Scientist: The target is a gamma-butyrobetaine hydroxylase-like N-terminal domain-containing protein: MLSNDLASAGVSAMPSPPKLRQLERRETDMVLRWKDDSEHTLTYVEMRYWCPCANCKPRREVASRAKALRDEIDRLRNEKPKAENVGGYGIRFTFNSGCNSGIWSTDRLHAIATGSPEPDSL

The starting nanobody, numbered sequentially along its chain: DVQLVESGGGLVHPGGSLRLSCAASGRSISRYAVGWFRQAPGKDREFVAAITGLFGSTYYADSVQGRFTISRDNDKNSVYLQMNSLKPEDTAVYYCAARRGSSISIRPEEYDYWGRGTQVTVSS

Computed backbone of the complex, before any changes:
């Protein structure tokens, strides 16, 4: 039995996202470096759009409201958020001129960076 | 899946301009980040420029900043690279690449879809 080939060809459920190795905050974006050596640059405007807070999440669910949210964020383009650790596994990103209550898991950051289908279910 | 086809390469004198096109088919790339990479003979493929999907934020390698402009036209499912003030050092095969997600990367291995490339030669 060639079990190595069969084991390597086996299909598992969605792999767990890699753990975050480094988060480098820059003026308009941040660089996310993961323990699997992948690297993503994510702008603060795209983070602001995907804020998980109770005010922003429903706005993404209806096309006209999502457009209004995008237009609002375009006016805020240069805002660098404050970042605070919450509970050791979450990060609060606070946009003083907009949303100030979003708490992000590193799994959500990875999902947004990589285009997972349903980031709001995280 | 997404197929990418580059066009617009050619031979140009130093100081000249070229406009590269990356036409996508199979699927809309409006939500994809799109990058341009280039590879000169004997060198590794290197990042040139990228544009995000939702807000169209642009990124450039230091070597091309101020000379190259990336843009997108979602109605034509296309991304462009306007290359001005071309130098012999810009001679390379230029590749268009796309990735899903709200981020870009300077690393070629982070891109899922690639075109076959278009040659740009800057020479007297």
């Amino acid at each position: 039995m060639l079990s190595n080939d069969l084991a390597s060809a086996g299909v598992s459920a969605m792999p767990s996202p890699p753990k975050l190795r480094q988060l480098e905050r820059r003026e308009t974006d941040m660089v996310l470096r993961w323990k699997d050596d992948s690297e993503h640059t994510l702008t603060y405007v795209e983070m602001r759009y995907w804020c998980p807070c109770a005010n922003c999440k429903p706005r993404r669910e209806v096309a006209s409201r999502a457009k209004a949210l995008r237009d609002e964020i375009d006016r805020l383009r240069n805002e660098k958020p404050k970042a605070e650790n919450v509970g050791g596994y979450g990060i609060r990103f606070t946009f003083n001129s907009g949303c100030n209550s979003g708490i992000w898991s590193t799994d959500r950051l990875h999902a947004i960076a990589t285009g997972s289908p349903e980031p709001d279910s995280l | 899946d997404v197929q990418l086809v580059e066009s617009g390469g050619g031979l140009v004198h130093p100081g000249g301009s070229l406009r590269l096109s990356c036409a996508a088919s199979g699927r809309s790339i409006s939500r994809y980040a799109v990058g341009w990479f280039r590879q000169a003979p004997g060198k590794d493929r290197e990042f040139v420029a990228a544009i995000t999907g939702l807000f169209g934020s642009t990124y450039y390698a230091d070597s091309v900043q101020g000379r190259f402009t990336i843009s997108r036209d979602n109605d034509k499912n296309s991304v462009y690279l306007q290359m001005n003030s071309l130098k012999p050092e810009d001679t390379a095969v230029y590749y268009c690449a796309a990735r899903r997600g709200s981020s870009i990367s300077i690393r070629p291995e982070e891109y899922d879809y690639w075109g076959r490339g278009t040659q740009v030669t800057v020479s007297s």

Where does it sit?

Colleague: Its CDR2 loop meets the target's helices around E46 and R70, while CDR3 follows the D37–T43 strand and the helix end near A113. These structures and outcomes are all predictions, with no binding measured. Substitutions are always in the binder, and each variant is compared with the template, the best design so far.

Scientist: In CDR2, F55 rests against target V45, E46, Y49, R70, I73 and D74. True or false: F55→Y would favor predicted binding.

Colleague: False; it strongly disfavors it. Tyrosine hydrogen-bonds to R70 and D74 but leaves E46, Y49 and I73. Accommodating the hydroxyl probably displaces the ring.

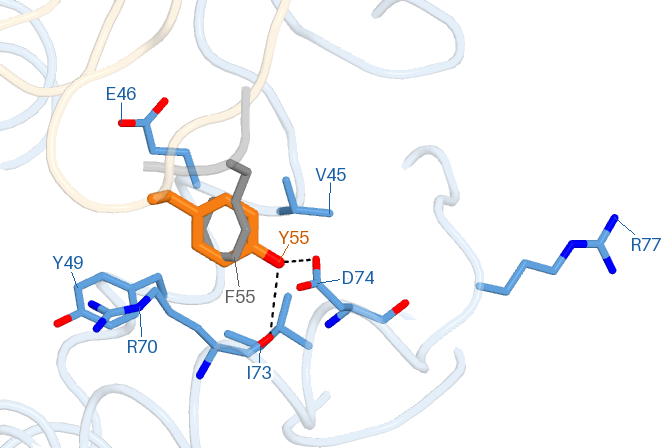
F55→Y near target V45, Y49, R70 and D74, with the old side chain gray, the new orange and target residues blue. Dashes in these pictures mark polar contacts in a single prediction; the description keeps to bonds found in a majority of the models.

Scientist: G101 in CDR3 grazes target I112 through G115. Suppose we introduce G101→Y. What happens to modelled binding?

Colleague: It falls sharply, and no reliable pose emerges. The loop may pass too close to the target to fit a ring.

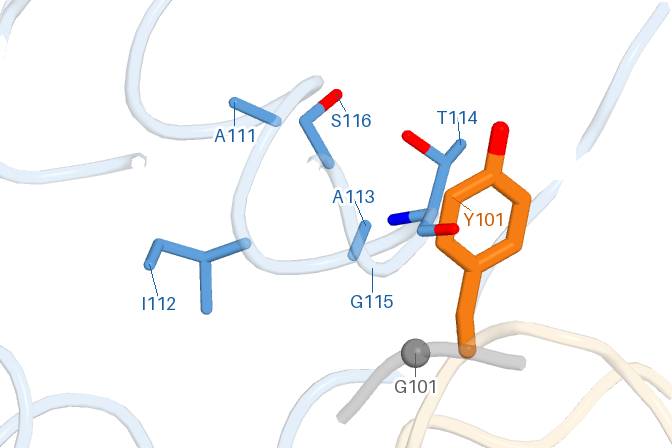
G101→Y overlaid on the template's pose, beside target I112–G115.

Scientist: L54 in CDR2 leans on target E46 and Y49. Does L54→P hurt or help predicted binding?

Colleague: It hurts. Proline loses both contacts and only brushes R70, probably lacking leucine's reach and constraining the loop.

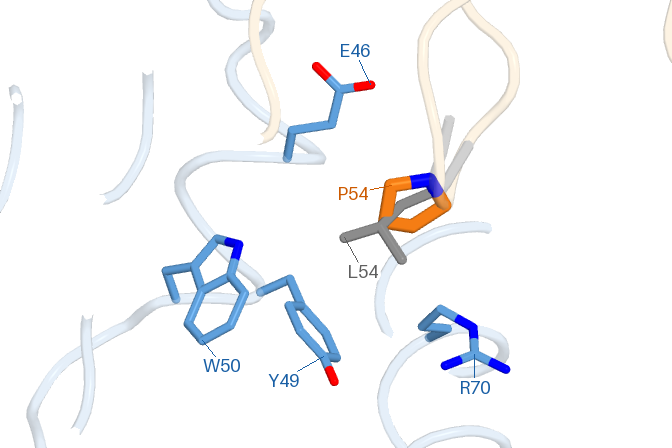
L54→P near target E46, Y49 and R70.

Scientist: Y59, also in CDR2, hydrogen-bonds to target D29 and covers T41 and T43. Is the interaction likely to be reinforced by Y59→K with L54→R, at that same leucine?

Colleague: No, likely badly undermined, with no dependable pose. Despite nearby acidic residues, flexible positive side chains may replace the packing poorly. Either substitution could be responsible.

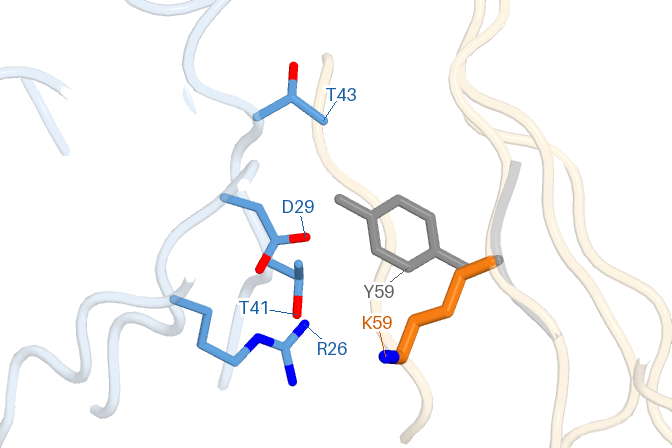
Y59→K overlaid on the template's pose, near target D29, T41 and T43.

Scientist: Back at the glycine skimming target I112–G115, what does G101→I do to predicted affinity?

Colleague: It greatly reduces it, leaving the placement uncertain. A branched aliphatic side chain apparently fits no better than a ring.

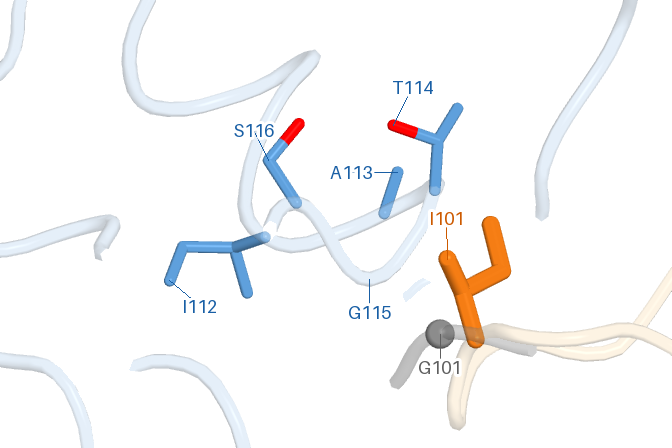
G101→I overlaid on the template's pose, beside target I112–G115.

Scientist: E110 in CDR3 touches target S38 and hydrogen-bonds to H40. True or false: E110→Y would favor modelled binding.

Colleague: False; it disfavors it. Tyrosine keeps S38 but loses the H40 bond. Binder R99 and S105 also lose bonds to target H40 and E39, suggesting that the ring unsettles a polar network.

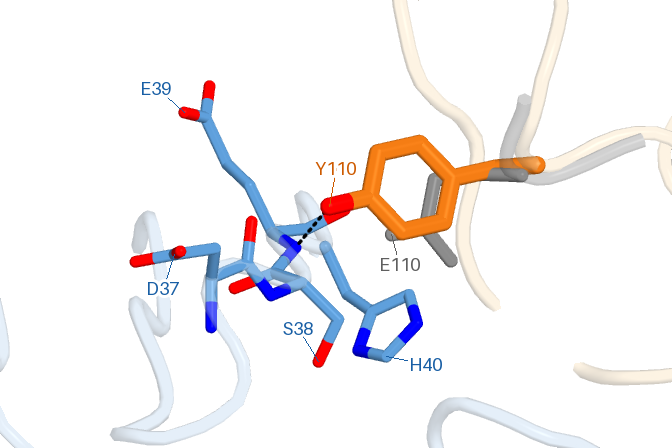
E110→Y beside target S38, E39 and H40.

Scientist: S103 in CDR3 nestles among target H40, T41, L42 and A113, bonding to the A113 backbone. With S103→Y, what happens to predicted binding?

Colleague: It drops steeply, and the binder has no convincing placement. That recess is probably too small for tyrosine.

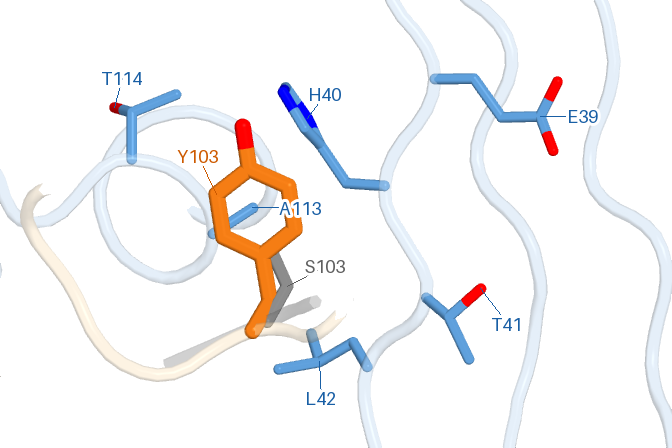
S103→Y overlaid on the template's pose, among target H40, T41, L42 and A113.

Scientist: F55 lies between the target's V45 and R70 helices, and nearby S57 grazes target T43, V45 and R77. Do F55→W and S57→A together hurt or help modelled binding?

Colleague: They hurt greatly, giving no trustworthy pose. Tryptophan may be too broad there, though alanine's share is unknown.

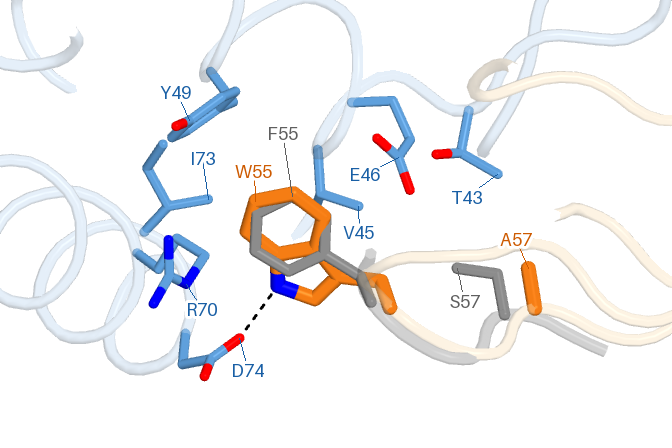
F55→W and S57→A near target T43, V45, Y49 and R70.

Scientist: R107 in CDR3 forms a salt bridge with target E39 and bonds to the D37 backbone. Is the interaction likely to be reinforced by R107→K?

Colleague: Yes, likely reinforced, and this becomes the template. Lysine keeps the D37 bond and lies against E39 without the salt bridge, while binder F55 gains a backbone bond to target E46. These contacts don't clearly explain the gain.

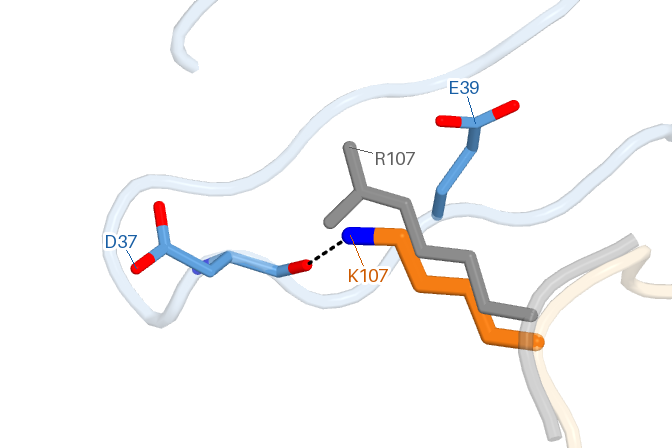
R107→K beside target D37 and E39.

Scientist: G53 in CDR2 hardly touches target E46, and S103 occupies the recess by target L42 and A113. What do G53→K and S103→G do to predicted affinity?

Colleague: They raise it, and both join the template. K53 still only grazes E46, and G103 gives up serine's packing and hydrogen bond. Binder G101 gains a backbone bond to target T114, and E110 shifts its packing from S38 to H40, though R99 loses its H40 bond. Glycine may let the loop settle closer, or lysine may suit the acidic surroundings; their effects can't be separated.

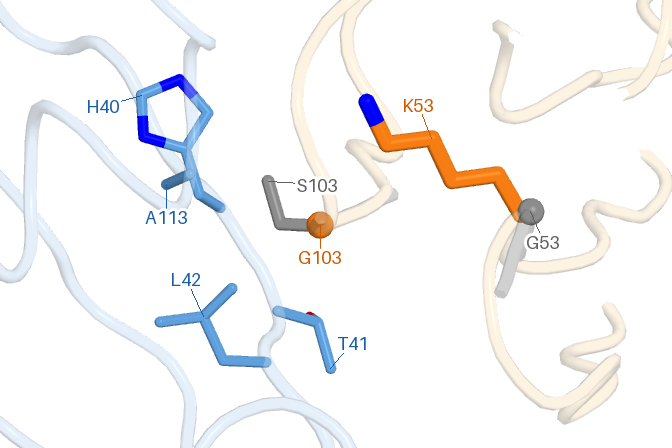
S103→G and G53→K, with target H40, T41, L42 and A113.

Scientist: F55 still spans target V45, E46, Y49, R70, I73 and D74. True or false: F55→V would favor predicted binding.

Colleague: False; it heavily disfavors it. Valine makes a backbone bond to E46 but packs only against V45 and D74. Hydrophobicity alone seems insufficient without phenylalanine's shape.

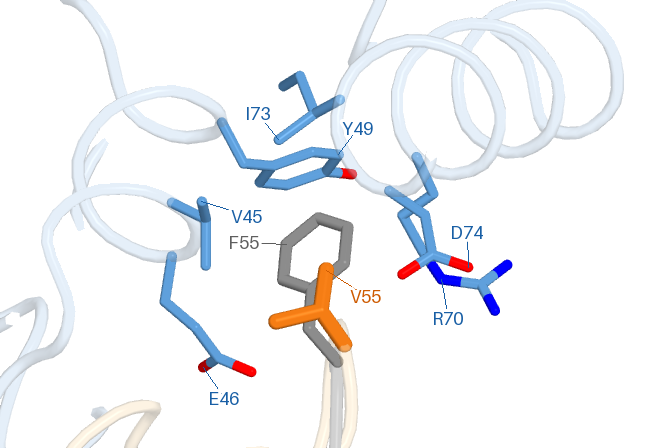
F55→V near target V45, Y49, I73 and D74.

Scientist: K53 brushes target E46, and G101 bonds backbone to backbone with target T114. Suppose we introduce K53→N and G101→T. What happens to modelled binding?

Colleague: It decreases sharply. N53 remains peripheral. T101 bonds to the I112 and G115 backbones, but the T114 bond goes, as does binder S102's packing against I112. Threonine probably shifts the loop, although losing lysine may contribute.

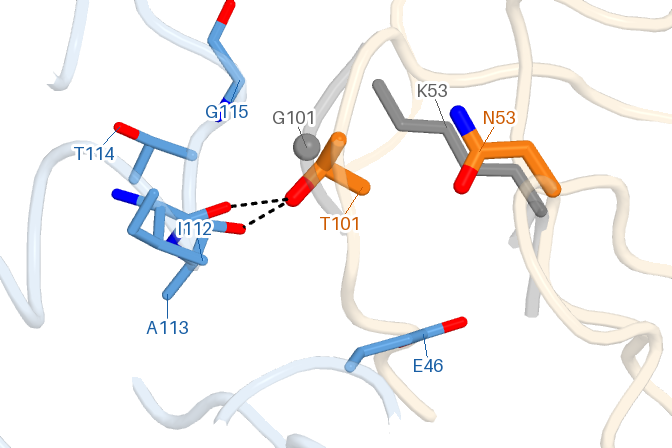
G101→T and K53→N, with target E46 and I112–G115.

Scientist: T52 in CDR2 hydrogen-bonds to target E46, and G101 holds target T114. Do T52→S and G101→R hurt or help predicted binding?

Colleague: They hurt badly, and the pose is unresolved. Crowding at 101 would fit the earlier variants, so serine can't be judged separately.

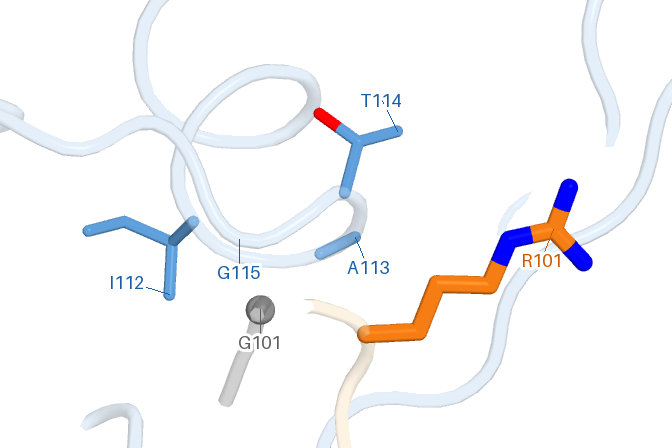
G101→R beside target I112–G115.

Scientist: Y59 covers target D29, T41 and T43, while G103 skims target L42 and A113. Is the interaction likely to be reinforced by Y59→N with G103→W?

Colleague: No, likely severely undermined, without a credible pose. Tryptophan probably overfills the recess, and asparagine offers less packing surface than tyrosine. Either could matter.

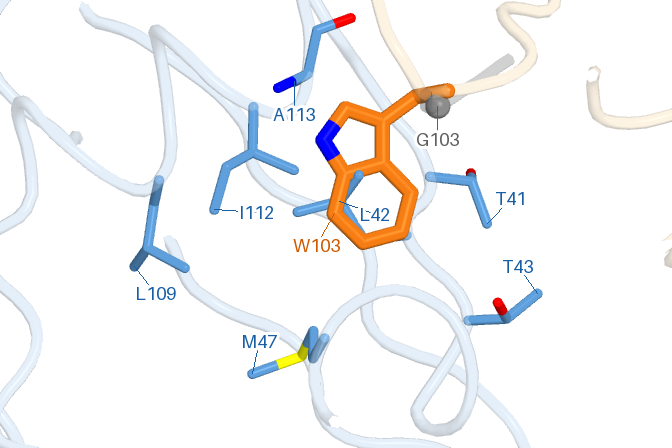
G103→W overlaid on the template's pose, near target L42, I112 and A113.

Scientist: S57 lightly touches target T43 and V45, and R99 in CDR3 bonds to the target's A113 backbone. What do S57→T and R99→L do to predicted affinity?

Colleague: They raise it, and both carry forward. T57 packs against T43, while L99 merely grazes H40 and A113. Binder E110 regains S38 and bonds to the E39 backbone. Threonine's methyl may fill a gap, or removing arginine may free E110; neither is isolated.

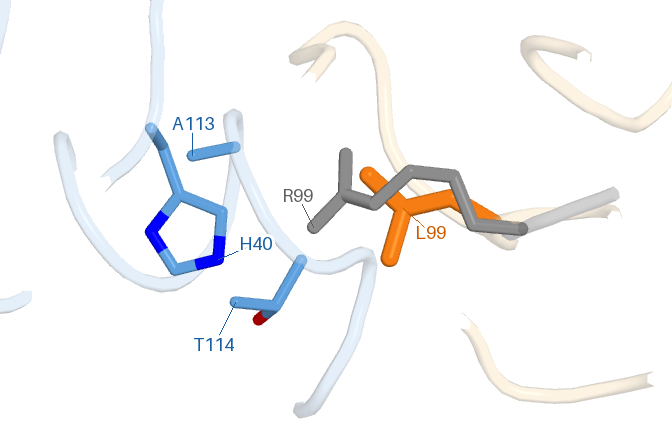
R99→L near target H40, A113 and T114.

Scientist: T57 now rests on target T43, and I104 in CDR3 packs and pairs backbones with target T41. True or false: T57→Y with I104→T would favor modelled binding.

Colleague: False; it strongly disfavors it. Y57 reaches V45 and bonds to D74, and binder S102 gains an A113 backbone bond. However, T104 has no stable contact and binder Y59 leaves T43. Losing hold of the strand probably outweighs the additions, whichever substitution causes it.

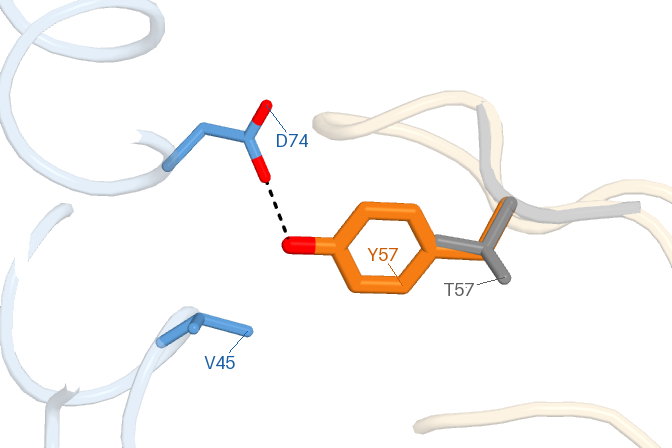
T57→Y near target V45 and D74, with the old binder overlaid on the new pose.

Scientist: F55 bridges the target's helices, and S102 in CDR3 hydrogen-bonds to target E46, W50 and the I112 backbone. With F55→G and S102→T, what happens to predicted binding?

Colleague: It plunges, with no settled pose. Removing the ring could suffice, so whether threonine also crowds its site remains open.

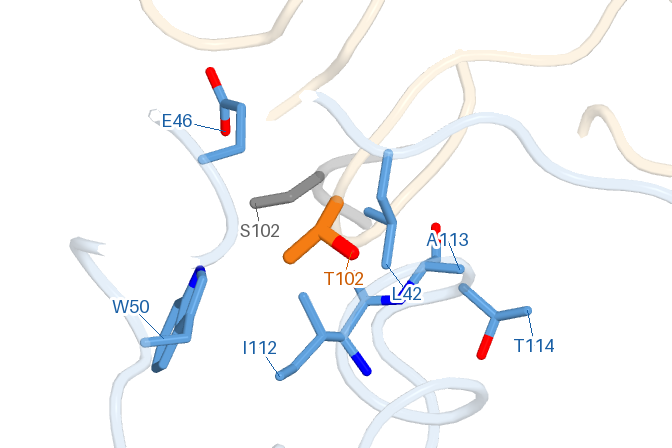
S102→T overlaid on the template's pose, near target E46, W50 and I112.

Scientist: I104 pairs with target T41, and E110 contacts target S38, E39 and H40. Do I104→V and E110→D hurt or help modelled binding?

Colleague: Neither; it stays about level, and the template stands. Valine preserves the T41 contacts. The shorter aspartate keeps S38 and E39 but loses H40, perhaps offset by a new backbone bond from binder S102 to target A113.

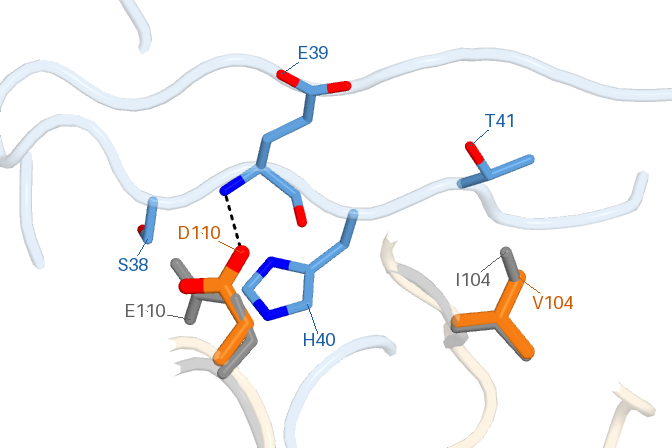
I104→V and E110→D beside target S38–T41.

Scientist: Which design comes out best?

Colleague: The one carrying G53→K, S57→T, R99→L, S103→G and R107→K, predicted to bind far better than the start, with a confidently modelled interface: DVQLVESGGGLVHPGGSLRLSCAASGRSISRYAVGWFRQAPGKDREFVAAITKLFGTTYYADSVQGRFTISRDNDKNSVYLQMNSLKPEDTAVYYCAALRGSGISIKPEEYDYWGRGTQVTVSS

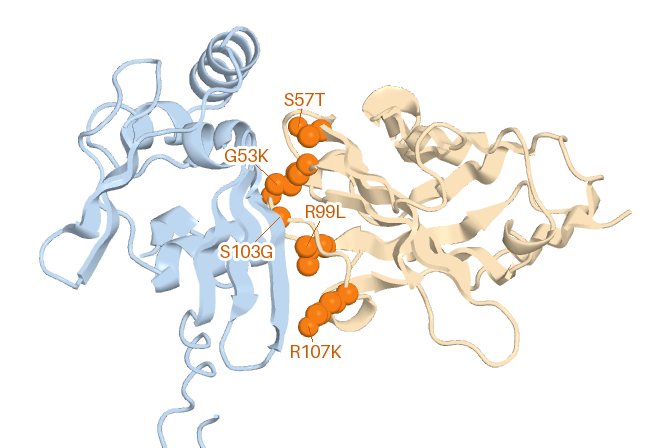
The final complex, with the target pale blue, the binder pale orange and changed side chains as orange spheres.

Scientist: What does this target want from a binder?

Colleague: In CDR2, the predictions favor phenylalanine at 55 between the helices, leucine at 54 against target Y49, and tyrosine at 59 over target D29, T41 and T43. Binder T52 and S102 supply hydroxyls to target E46, and T57 fits against target T43.

In CDR3, they favor glycines at 101 and 103, whose backbones bond to target T114 and A113. Along the strand, they favor isoleucine or valine at 104, lysine at 107 and an acidic residue at 110. Binder K53 and L99 make little contact, and their individual value is uncertain.

The predictions discourage any side chain at 101, bulk at 103, proline at 54, tyrosine at 110 and replacing F55, even when the replacement adds hydrogen bonds.